Tuning an antibody Fv against a PqqD family peptide chaperone

Target, the HPr-rel-A system PqqD family peptide chaperone from Lamprocystis: MKGTTPGGDRYLSPADTRVVATWGAESSVYCRRTGDTHLLSILPAELLAMLPPEPTDLETITTRMARSCAQPVTPEWTARIRSMLDELVRLELVDRLPE

Starting Fv: VH: EVQLVESGGGLVQPGGSLRLSCAASGYSIINSNSHWVRQAPGKGLEWIGGINLIDGDTIFSPKFKGRFTISADTSKNTAYLQMNSLRAEDTAVYYCARSEIGFYLDYWGQGTLVTVSS VL: DIQMTQSPSSLSASVGDRVTITCRASSSNGFSKPHWYQQKPGKAPKLLIYSTVILQSGVPSRFSGSRSGTDFTLTISSLQPEDFATYYCQQYDYSSSTLTFGQGTKVEIK

Structure prediction before any mutation:
């Protein structure tokens, strides 16, 4: 079992967990693994929407989100994106893969 | 492979009604949003509305609310567009398309032509 | 009402040219992320770029999307004969729960 370096993790949005978004200002997302429905605000929903099924590292995700939102990549931005990813992983809407 | 096939287009007189079908394969329509988009000859794309089958909720562009309804039959994996009180300006190619989270239309059908003419 | 303003409405360019098409999303929160579609004559639209910057699978790398201030751009770095098409931007308006398309940009190859 190999250890994982913080910041070397990769993230993906597995096809078997992702579910339909409902209409409105917030997105309703059903997780097949847990059977739960989650209400996501706009930014976490957009993060989930841009994650490909292929594993992607935090730096790439952070940069893509910054470009699409016209935000600089700063330590604060990176921490914000990581926090949203951690929550999506906790909800089983995103998988975290160690390096 | 994901595929969407529209059918039910044709010639109809003003004031008439028509129901279009969008048969989906390669995925279940309950897992996504189904959309209807039209394009009049020589014109741009115009979103009509969509349906989400988790809760059965429909939404429409304000322009189409009242004359058009969207429904689906999960046993046939098919969405429908019911068009009533048709007018000449409703002449267009009608596409169905799907979206998931993010509301971009990743798969489209090839379209079905509706002609409203006396 | 929230609108997509797309420019130019048409352009002509030579093979090998760099082409830029601009779409301005009307004012919503900073999380609107226009998507780009290509439509060839007699065919259905095809997704090119989603979430402003992400290339759809199978789309050639000469296509790219970017944002500059309030303007979103589609760039074709080296125009090819098969890129003759009409291009549309689109966004979802979370406040009204509606999708809106730009008016389209017709690209003609000289």
């Amino acid at each position: 079992m190999k250890g994982t370096t913080p910041g070397g993790d990769r993230y993906l949005s597995p096809a078997d967990t992702r579910v339909v978004a409902t209409w409105g200002a917030e997105s309703s997302v059903y997780c097949r693994r847990t059977g739960d429905t989650h209400l996501l605000s706009i930014l976490p929903a957009e993060l989930l929407a841009m994650l490909p099924p292929e594993p992607t590292d935090l730096e790439t995700i952070t940069t893509r989100m910054a470009r699409s939102c016209a935000q600089p990549v700063t330590p604060e931005w990176t921490a914000r994106i990581r926090s949203m990813l951690d929550e999506l992983v906790r909800l089983e809407l995103v998988d975290r893969l160690p390096e | 492979e994901v595929q969407l096939v529209e059918s039910g287009g044709g010639l109809v007189q003003p004031g008439g009604s028509l129901r279009l079908s969008c048969a989906a394969s390669g995925y279940s329509i309950i897992n996504s949003n189904s959309h209807w988009v039209r394009q009049a000859p020589g014109k741009g794309l115009e979103w009509i509305g969509g349906i989400n089958l988790i809760d059965g909720d429909t939404i429409f562009s304000p322009k189409f609310k009242g004359r058009f309804t969207i429904s689906a039959d999960t046993s046939k994996n098919t969405a429908y567009l019911q068009m009533n009180s048709l007018r000449a300006e409703d002449t267009a190619v009608y596409y169905c398309a799907r979206s998931e989270i993010g509301f971009y239309l990743d798969y489209w059908g090839q379209g079905t032509l509706v002609t409203v003419s006396s | 009402d929230i609108q997509m303003t797309q420019s130019p409405s048409s352009l002509s360019a030579s093979v090998g040219d760099r082409v830029t098409i601009t779409c301005r999303a009307s004012s919503s929160n900073g999380f609107s992320k226009p998507h780009w579609y290509q439509q060839k004559p007699g065919k259905a639209p095809k997704l090119l770029i989603y979430s402003t910057v992400i290339l759809q699978s199978g789309v050639p790398s000469r296509f790219s999307g970017s944002r500059s201030g309030t303007d979103f751009t589609l760039t074709i770095s080296s125009l090819q004969p098969e890129d003759f098409a009409t291009y549309y931007c689109q966004q979802y308006d979370y406040s009204s729960s509606t999708l809106t398309f730009g008016q389209g940009t017709k690209v003609e190859i000289k």

H: and L: mark the antibody's heavy and light chains, and unprefixed residues belong to the target. Numbering runs sequentially along each chain. All structures and binding effects here were computed, and none has been checked by experiment.

The site combined a strand and loop (R18 to S27) with two helical stretches (I42 to M50 and R64 to C69). At the start, the heavy chain gathered around W23 and rested H:I101 on A45, L48 and A49. The light chain covered much of the helical surface and hydrogen-bonded to the backbone of G24 and A25. Each step was made on the working design, meaning the best so far, and compared with it.

1. H:D55->K + L:G30->F was predicted to boost binding greatly, and the pair became part of the working design. In CDR-L1, the glycine had only grazed C69, whereas phenylalanine lay against L43, C69, Q71 and W77. In CDR-H2, lysine packed on T22, which the aspartate had hardly reached. Covering a largely nonpolar patch with a ring plausibly helped, though the credit cannot be divided between the mutations.

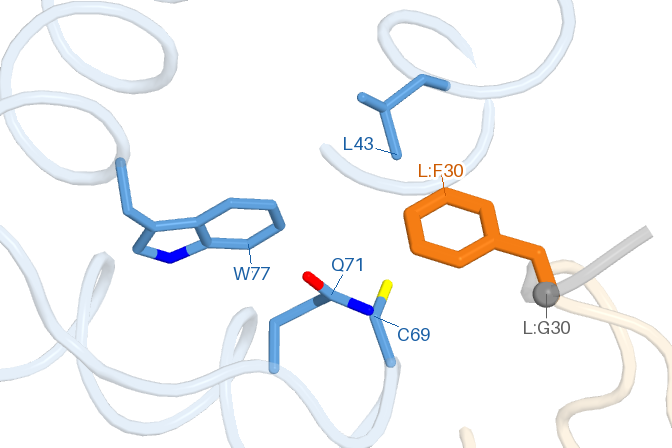
L:G30->F beside L43, C69, Q71 and W77, with the old side chain in gray, the new one in orange and target residues in blue. Here and below, any dashes link polar atoms that lie close in one sampled model; a bond that most other predictions lack is treated as absent in the text.

2. With H:D57->L + L:S51->K, the modelled interaction got much weaker, and both were dropped. H:D57 in CDR-H2 had made a backbone hydrogen bond to W23, while L:S51 in CDR-L2 sat at the edge of M50 and S68. The variant had no reliable pose, so the cause is uncertain, but a long, charged lysine may not have fitted so near the helices.

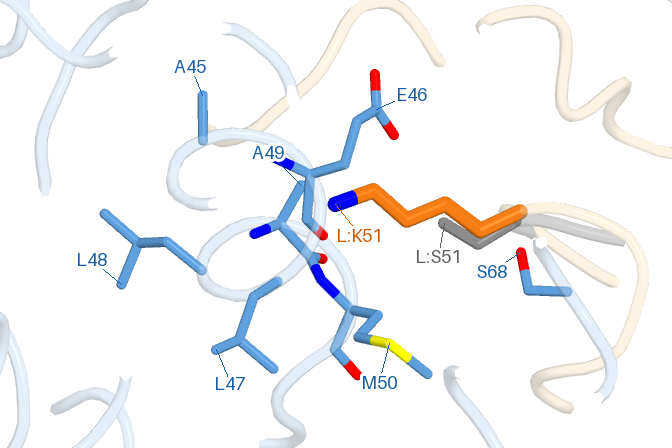
L:S51->K near A45 to M50 and S68, with the variant superimposed on the earlier design's pose.

3. H:F103->Y + L:Y94->L was predicted to impair binding severely and was discarded. H:F103 in CDR-H3 had leaned on W23. L:Y94 in CDR-L3 had packed against A25, I42 and E46 and hydrogen-bonded to E46. The new complex could not be modelled with confidence, but leucine has no hydroxyl to make that bond, which suggests one cost.

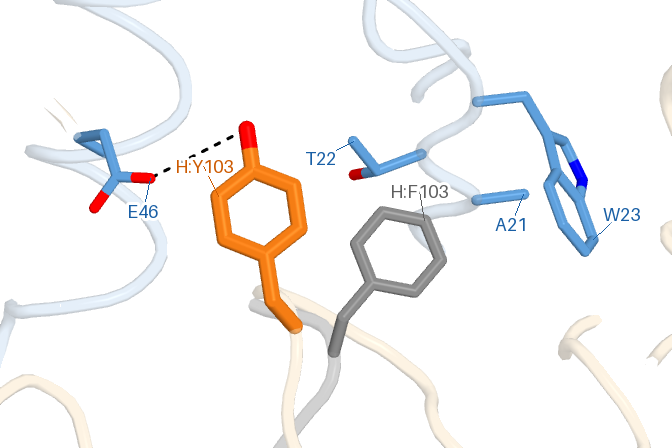
H:F103->Y with A21, T22, W23 and E46.

4. H:E100->Q + H:F103->H left predicted binding about the same, so the working design stood. Histidine kept the W23 contact, added T22 and G24, and hydrogen-bonded to the G24 backbone. H:E100, also in CDR-H3, had by now only brushed R18, and the glutamine formed a backbone-to-backbone bond with T22. A polar ring seemed acceptable at H:103, although the extra contacts brought no net gain.

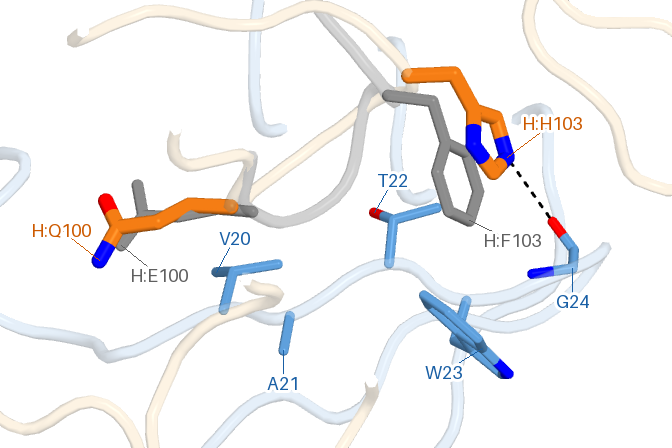
H:F103->H + H:E100->Q along V20 to G24, with the old binder superimposed on the new pose.

5. H:G102->N + L:S51->Q made the modelled interaction far weaker and was not kept. The CDR-H3 glycine had lain just off A49, and the serine just off M50 and S68. No dependable pose emerged. Both mutations added polar bulk next to the same helix, so crowding is a reasonable guess.

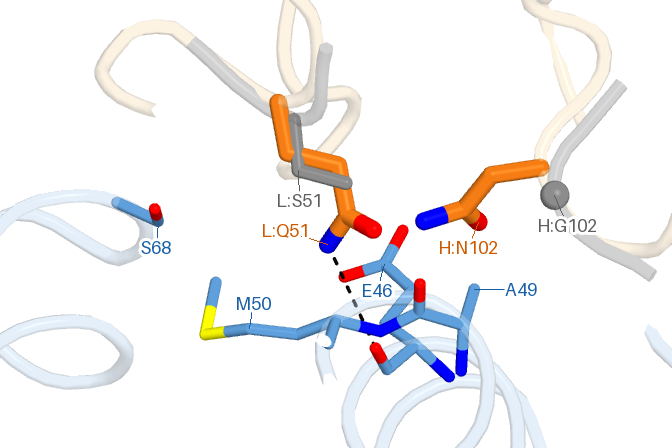
L:S51->Q + H:G102->N with E46, A49, M50 and S68.

6. H:F103->S + L:S51->A was predicted to diminish binding sharply and was set aside. The variant's placement was uncertain, but serine is too short to replace a ring against W23. Alanine adds no bulk at L:51, so crowding there could not explain this result. The lost ring, the lost hydroxyl or both may have mattered.

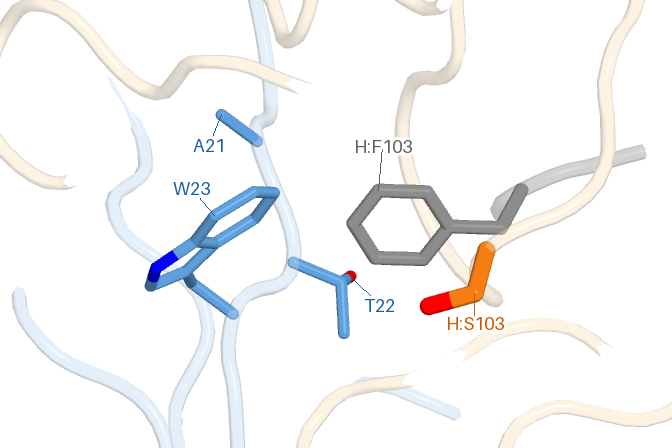
H:F103->S beside A21, T22 and W23.

7. For H:N52->M + H:F103->Q, the prediction was greatly impaired binding, and neither was retained. H:N52 in CDR-H2 had hydrogen-bonded to the A21 backbone and, like H:F103, packed on W23. No trustworthy pose was found. Changing two neighbours of the tryptophan together may have disrupted its seat.

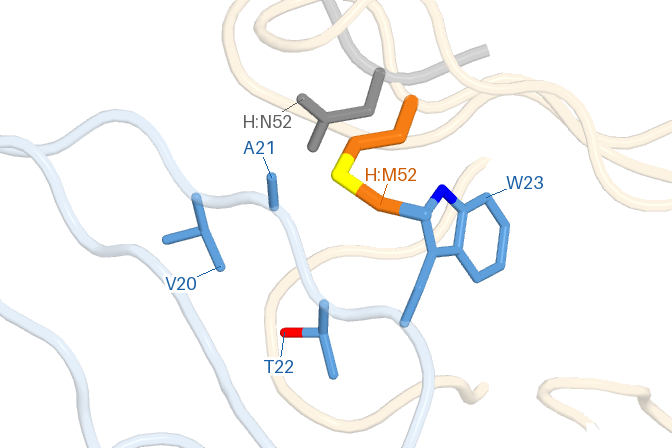
H:N52->M next to V20, A21, T22 and W23.

8. H:N52->E + L:K33->P made the modelled interaction much stronger, and both were carried forward. Glutamate gave up the A21 hydrogen bond but packed on T22 as well as W23. In CDR-L1, proline kept the lysine's contact with E46 and let go of S68, whose backbone gained a bond from L:T52. L:F31 picked up C69, while L:F30 left L43, C69 and Q71. Proline may have stiffened the loop in a useful shape, but the contacts alone do not explain so large a gain.

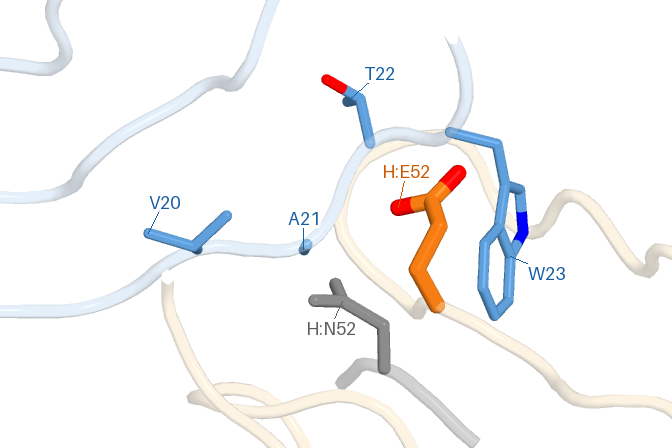
H:N52->E with V20, A21, T22 and W23.

9. L:Y92->N + L:Y94->F was predicted to impair binding heavily and was rejected. L:Y92 in CDR-L3 had hydrogen-bonded to the G24 backbone, while the shorter asparagine made no lasting contact. Phenylalanine at L:94 still packed on A25 and I42 and added G24, but lost E46. Both tyrosines appeared to need their hydroxyls to reach polar partners.

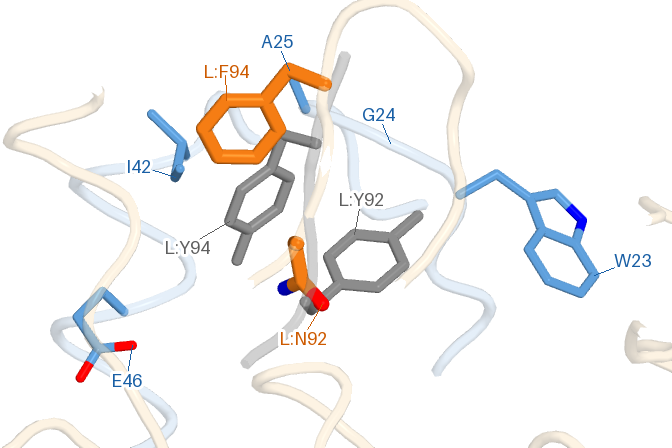
L:Y94->F + L:Y92->N among W23, G24, A25, I42 and E46.

10. H:N33->S + H:G102->I was predicted to diminish binding, so the working design stayed. Serine in CDR-H1 lost the asparagine's bond to the A21 backbone. Isoleucine packed on A45, E46 and A49, where glycine had made little contact, but H:Y104 lost its bond to the A49 backbone and L:Y94 its packing on E46. Filling the gap may have displaced the neighbours.

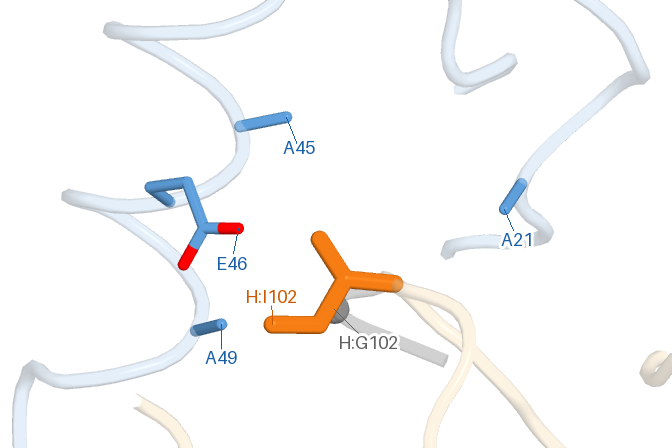
H:G102->I with A21, A45, E46 and A49.

11. After H:G102->F + L:F31->K, the modelled interaction was far weaker, and the pair was dropped. L:F31 in CDR-L1 had covered I42 and C69, a nonpolar surface poorly suited to a charged lysine. The new ring at H:102 probably had little room beside E46 and A49. Without a reliable pose, both explanations remain inferences.

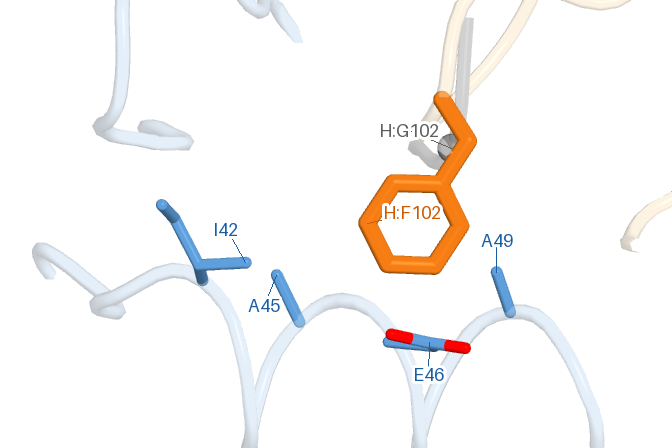
H:G102->F near I42, A45, E46 and A49.

12. H:G50->W + H:G102->W was predicted to impair binding drastically and went no further. The glycines had only skimmed the target, H:G50 in CDR-H2 at W23 and H:G102 at E46 and A49. The variant could not be placed convincingly. Sparse contact at a glycine need not mean spare room, and tryptophan may have clashed or distorted either loop.

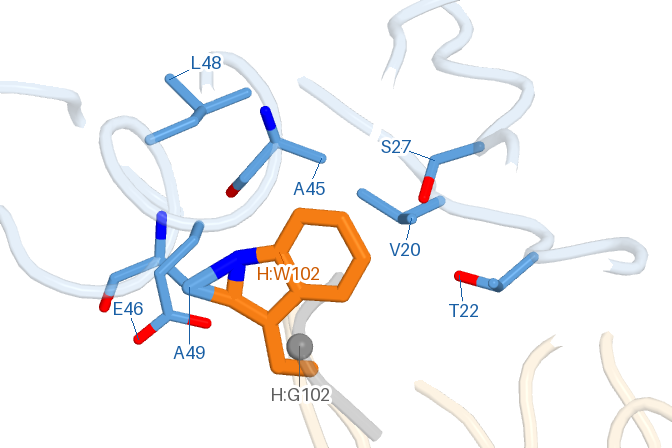
H:G102->W amid V20, T22, S27, A45, E46, L48 and A49.

13. H:T58->M + L:Y94->F weakened the modelled interaction greatly and was not adopted. H:58 in CDR-H2 stayed at the fringe of W23 with either side chain. Phenylalanine held A25 and I42 but again lost both the packing and the hydrogen bond with E46, and H:E52 and H:K55 came off T22. The repeat with L:Y92 intact strengthened the case for the L:94 hydroxyl, though methionine could have shared the blame.

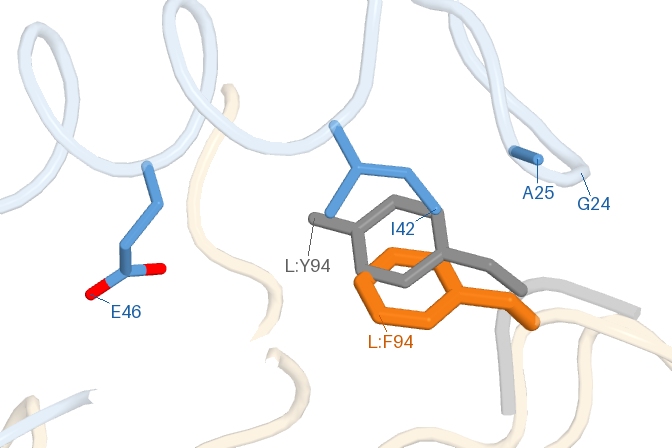
L:Y94->F with G24, A25, I42 and E46.

14. H:E52->W + H:T58->M was predicted to diminish binding by a wide margin, and both were discarded. Tryptophan packed on A21 and S28 in place of the glutamate's T22 and W23, while H:58 remained peripheral. H:H35 also lost W23, and H:N33 shifted its backbone partner from A21 to V20. The bulky ring seems to have moved the heavy chain out of register with the strand.

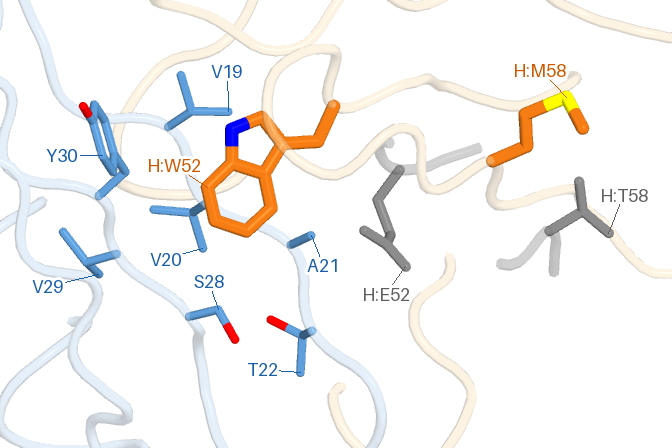
H:E52->W + H:T58->M with V19 to T22, S28, V29 and Y30.

15. H:F103->R + L:I54->V was predicted to improve binding and joined the working design. Arginine traded the ring's W23 contact for packing on T22 and a hydrogen bond to S27. Valine in CDR-L2 kept M50 but no longer touched R64. H:N33 switched its bond from the A21 backbone to T22, and H:N31 bonded to R32. Arginine's reach and polar tip plausibly suited this loop, though it was never tested apart from the valine.

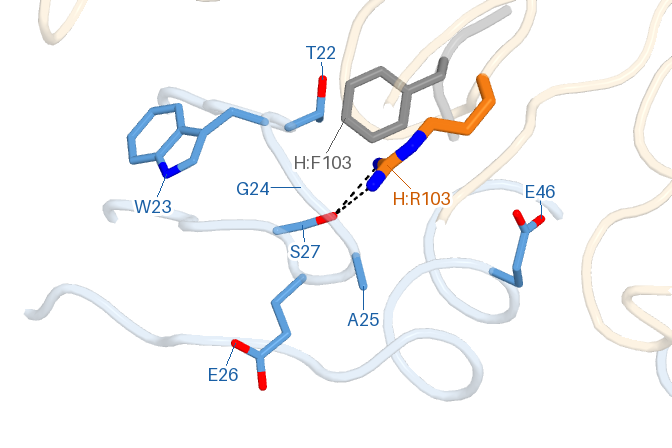
H:F103->R with T22 to S27 and E46.

16. With H:R103->N + L:V54->W, the modelled interaction became much weaker, so neither was kept. Asparagine scarcely reached T22 and lost the S27 bond. Tryptophan extended the valine's M50 contact to P52 and R64. That wider coverage either failed to offset the shorter side chain at H:103 or carried a cost of its own.

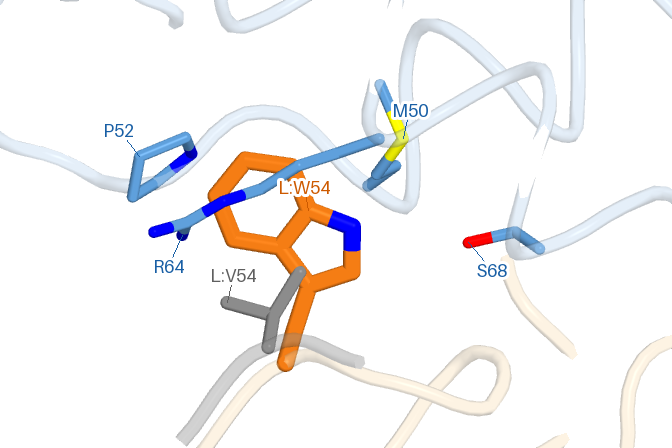
L:V54->W against M50, P52, R64 and S68.

17. L:V54->E + L:Y92->T was predicted to impair binding strongly and was rejected. Glutamate kept M50 and formed a salt bridge with R64. Threonine, however, made no steady contact where L:Y92 had bonded to the T22 and G24 backbones, and H:R103 lost its bond to S27. An exposed salt bridge probably could not compensate for a loosened hold on the loop.

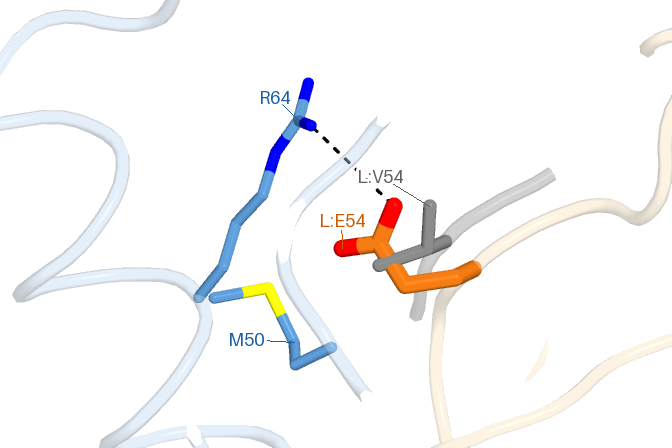
L:V54->E beside M50 and R64.

The best design overall came from step 15 and was predicted to bind far more strongly than the start, with a confidently modelled interface. It carried H:N52->E + H:D55->K + H:F103->R + L:G30->F + L:K33->P + L:I54->V.

Final Fv: VH: EVQLVESGGGLVQPGGSLRLSCAASGYSIINSNSHWVRQAPGKGLEWIGGIELIKGDTIFSPKFKGRFTISADTSKNTAYLQMNSLRAEDTAVYYCARSEIGRYLDYWGQGTLVTVSS VL: DIQMTQSPSSLSASVGDRVTITCRASSSNFFSPPHWYQQKPGKAPKLLIYSTVVLQSGVPSRFSGSRSGTDFTLTISSLQPEDFATYYCQQYDYSSSTLTFGQGTKVEIK

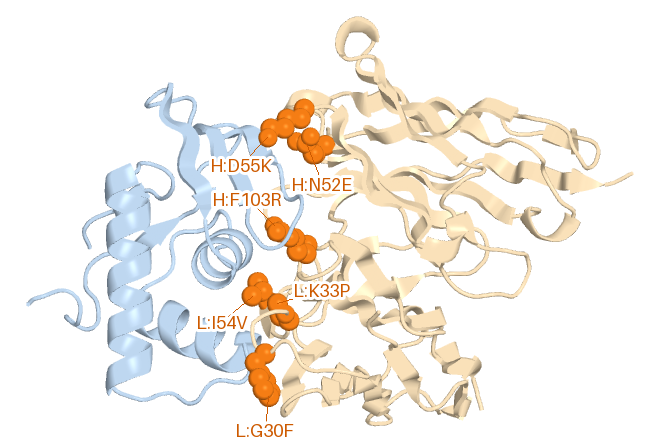
The whole final complex, with the target in pale blue, the binder in pale orange and side chains that differ from the start as orange spheres.

For this target, the predictions favored polar contacts along the strand and loop. Tyrosines at L:92 and L:94 bonded to the loop backbone and E46 respectively, arginine at H:103 reached S27, and H:N33 and L:S97 bonded to T22 and G24. Glutamate at H:52 packed on A21 and W23, with H:N31 and H:E100 engaging R32 and R18.

On the helices, the favored side chains were mostly nonpolar: H:I101 on L48 and A49, L:F31 on I42, L43 and C69, L:F30 on A70, L:P33 on E46 and L:V54 on M50. H:Y104, L:S51, L:T52 and L:R67 added hydrogen bonds to the backbone of A49 or S68.

The models argued against replacing H:G102, L:S51 or either of those CDR-L3 tyrosines, and against tryptophan at H:50 or H:52, lysine at L:31 and short side chains at H:103. Because every mutation came paired with another, these preferences are inferences, firmest where a position gave the same result with different partners.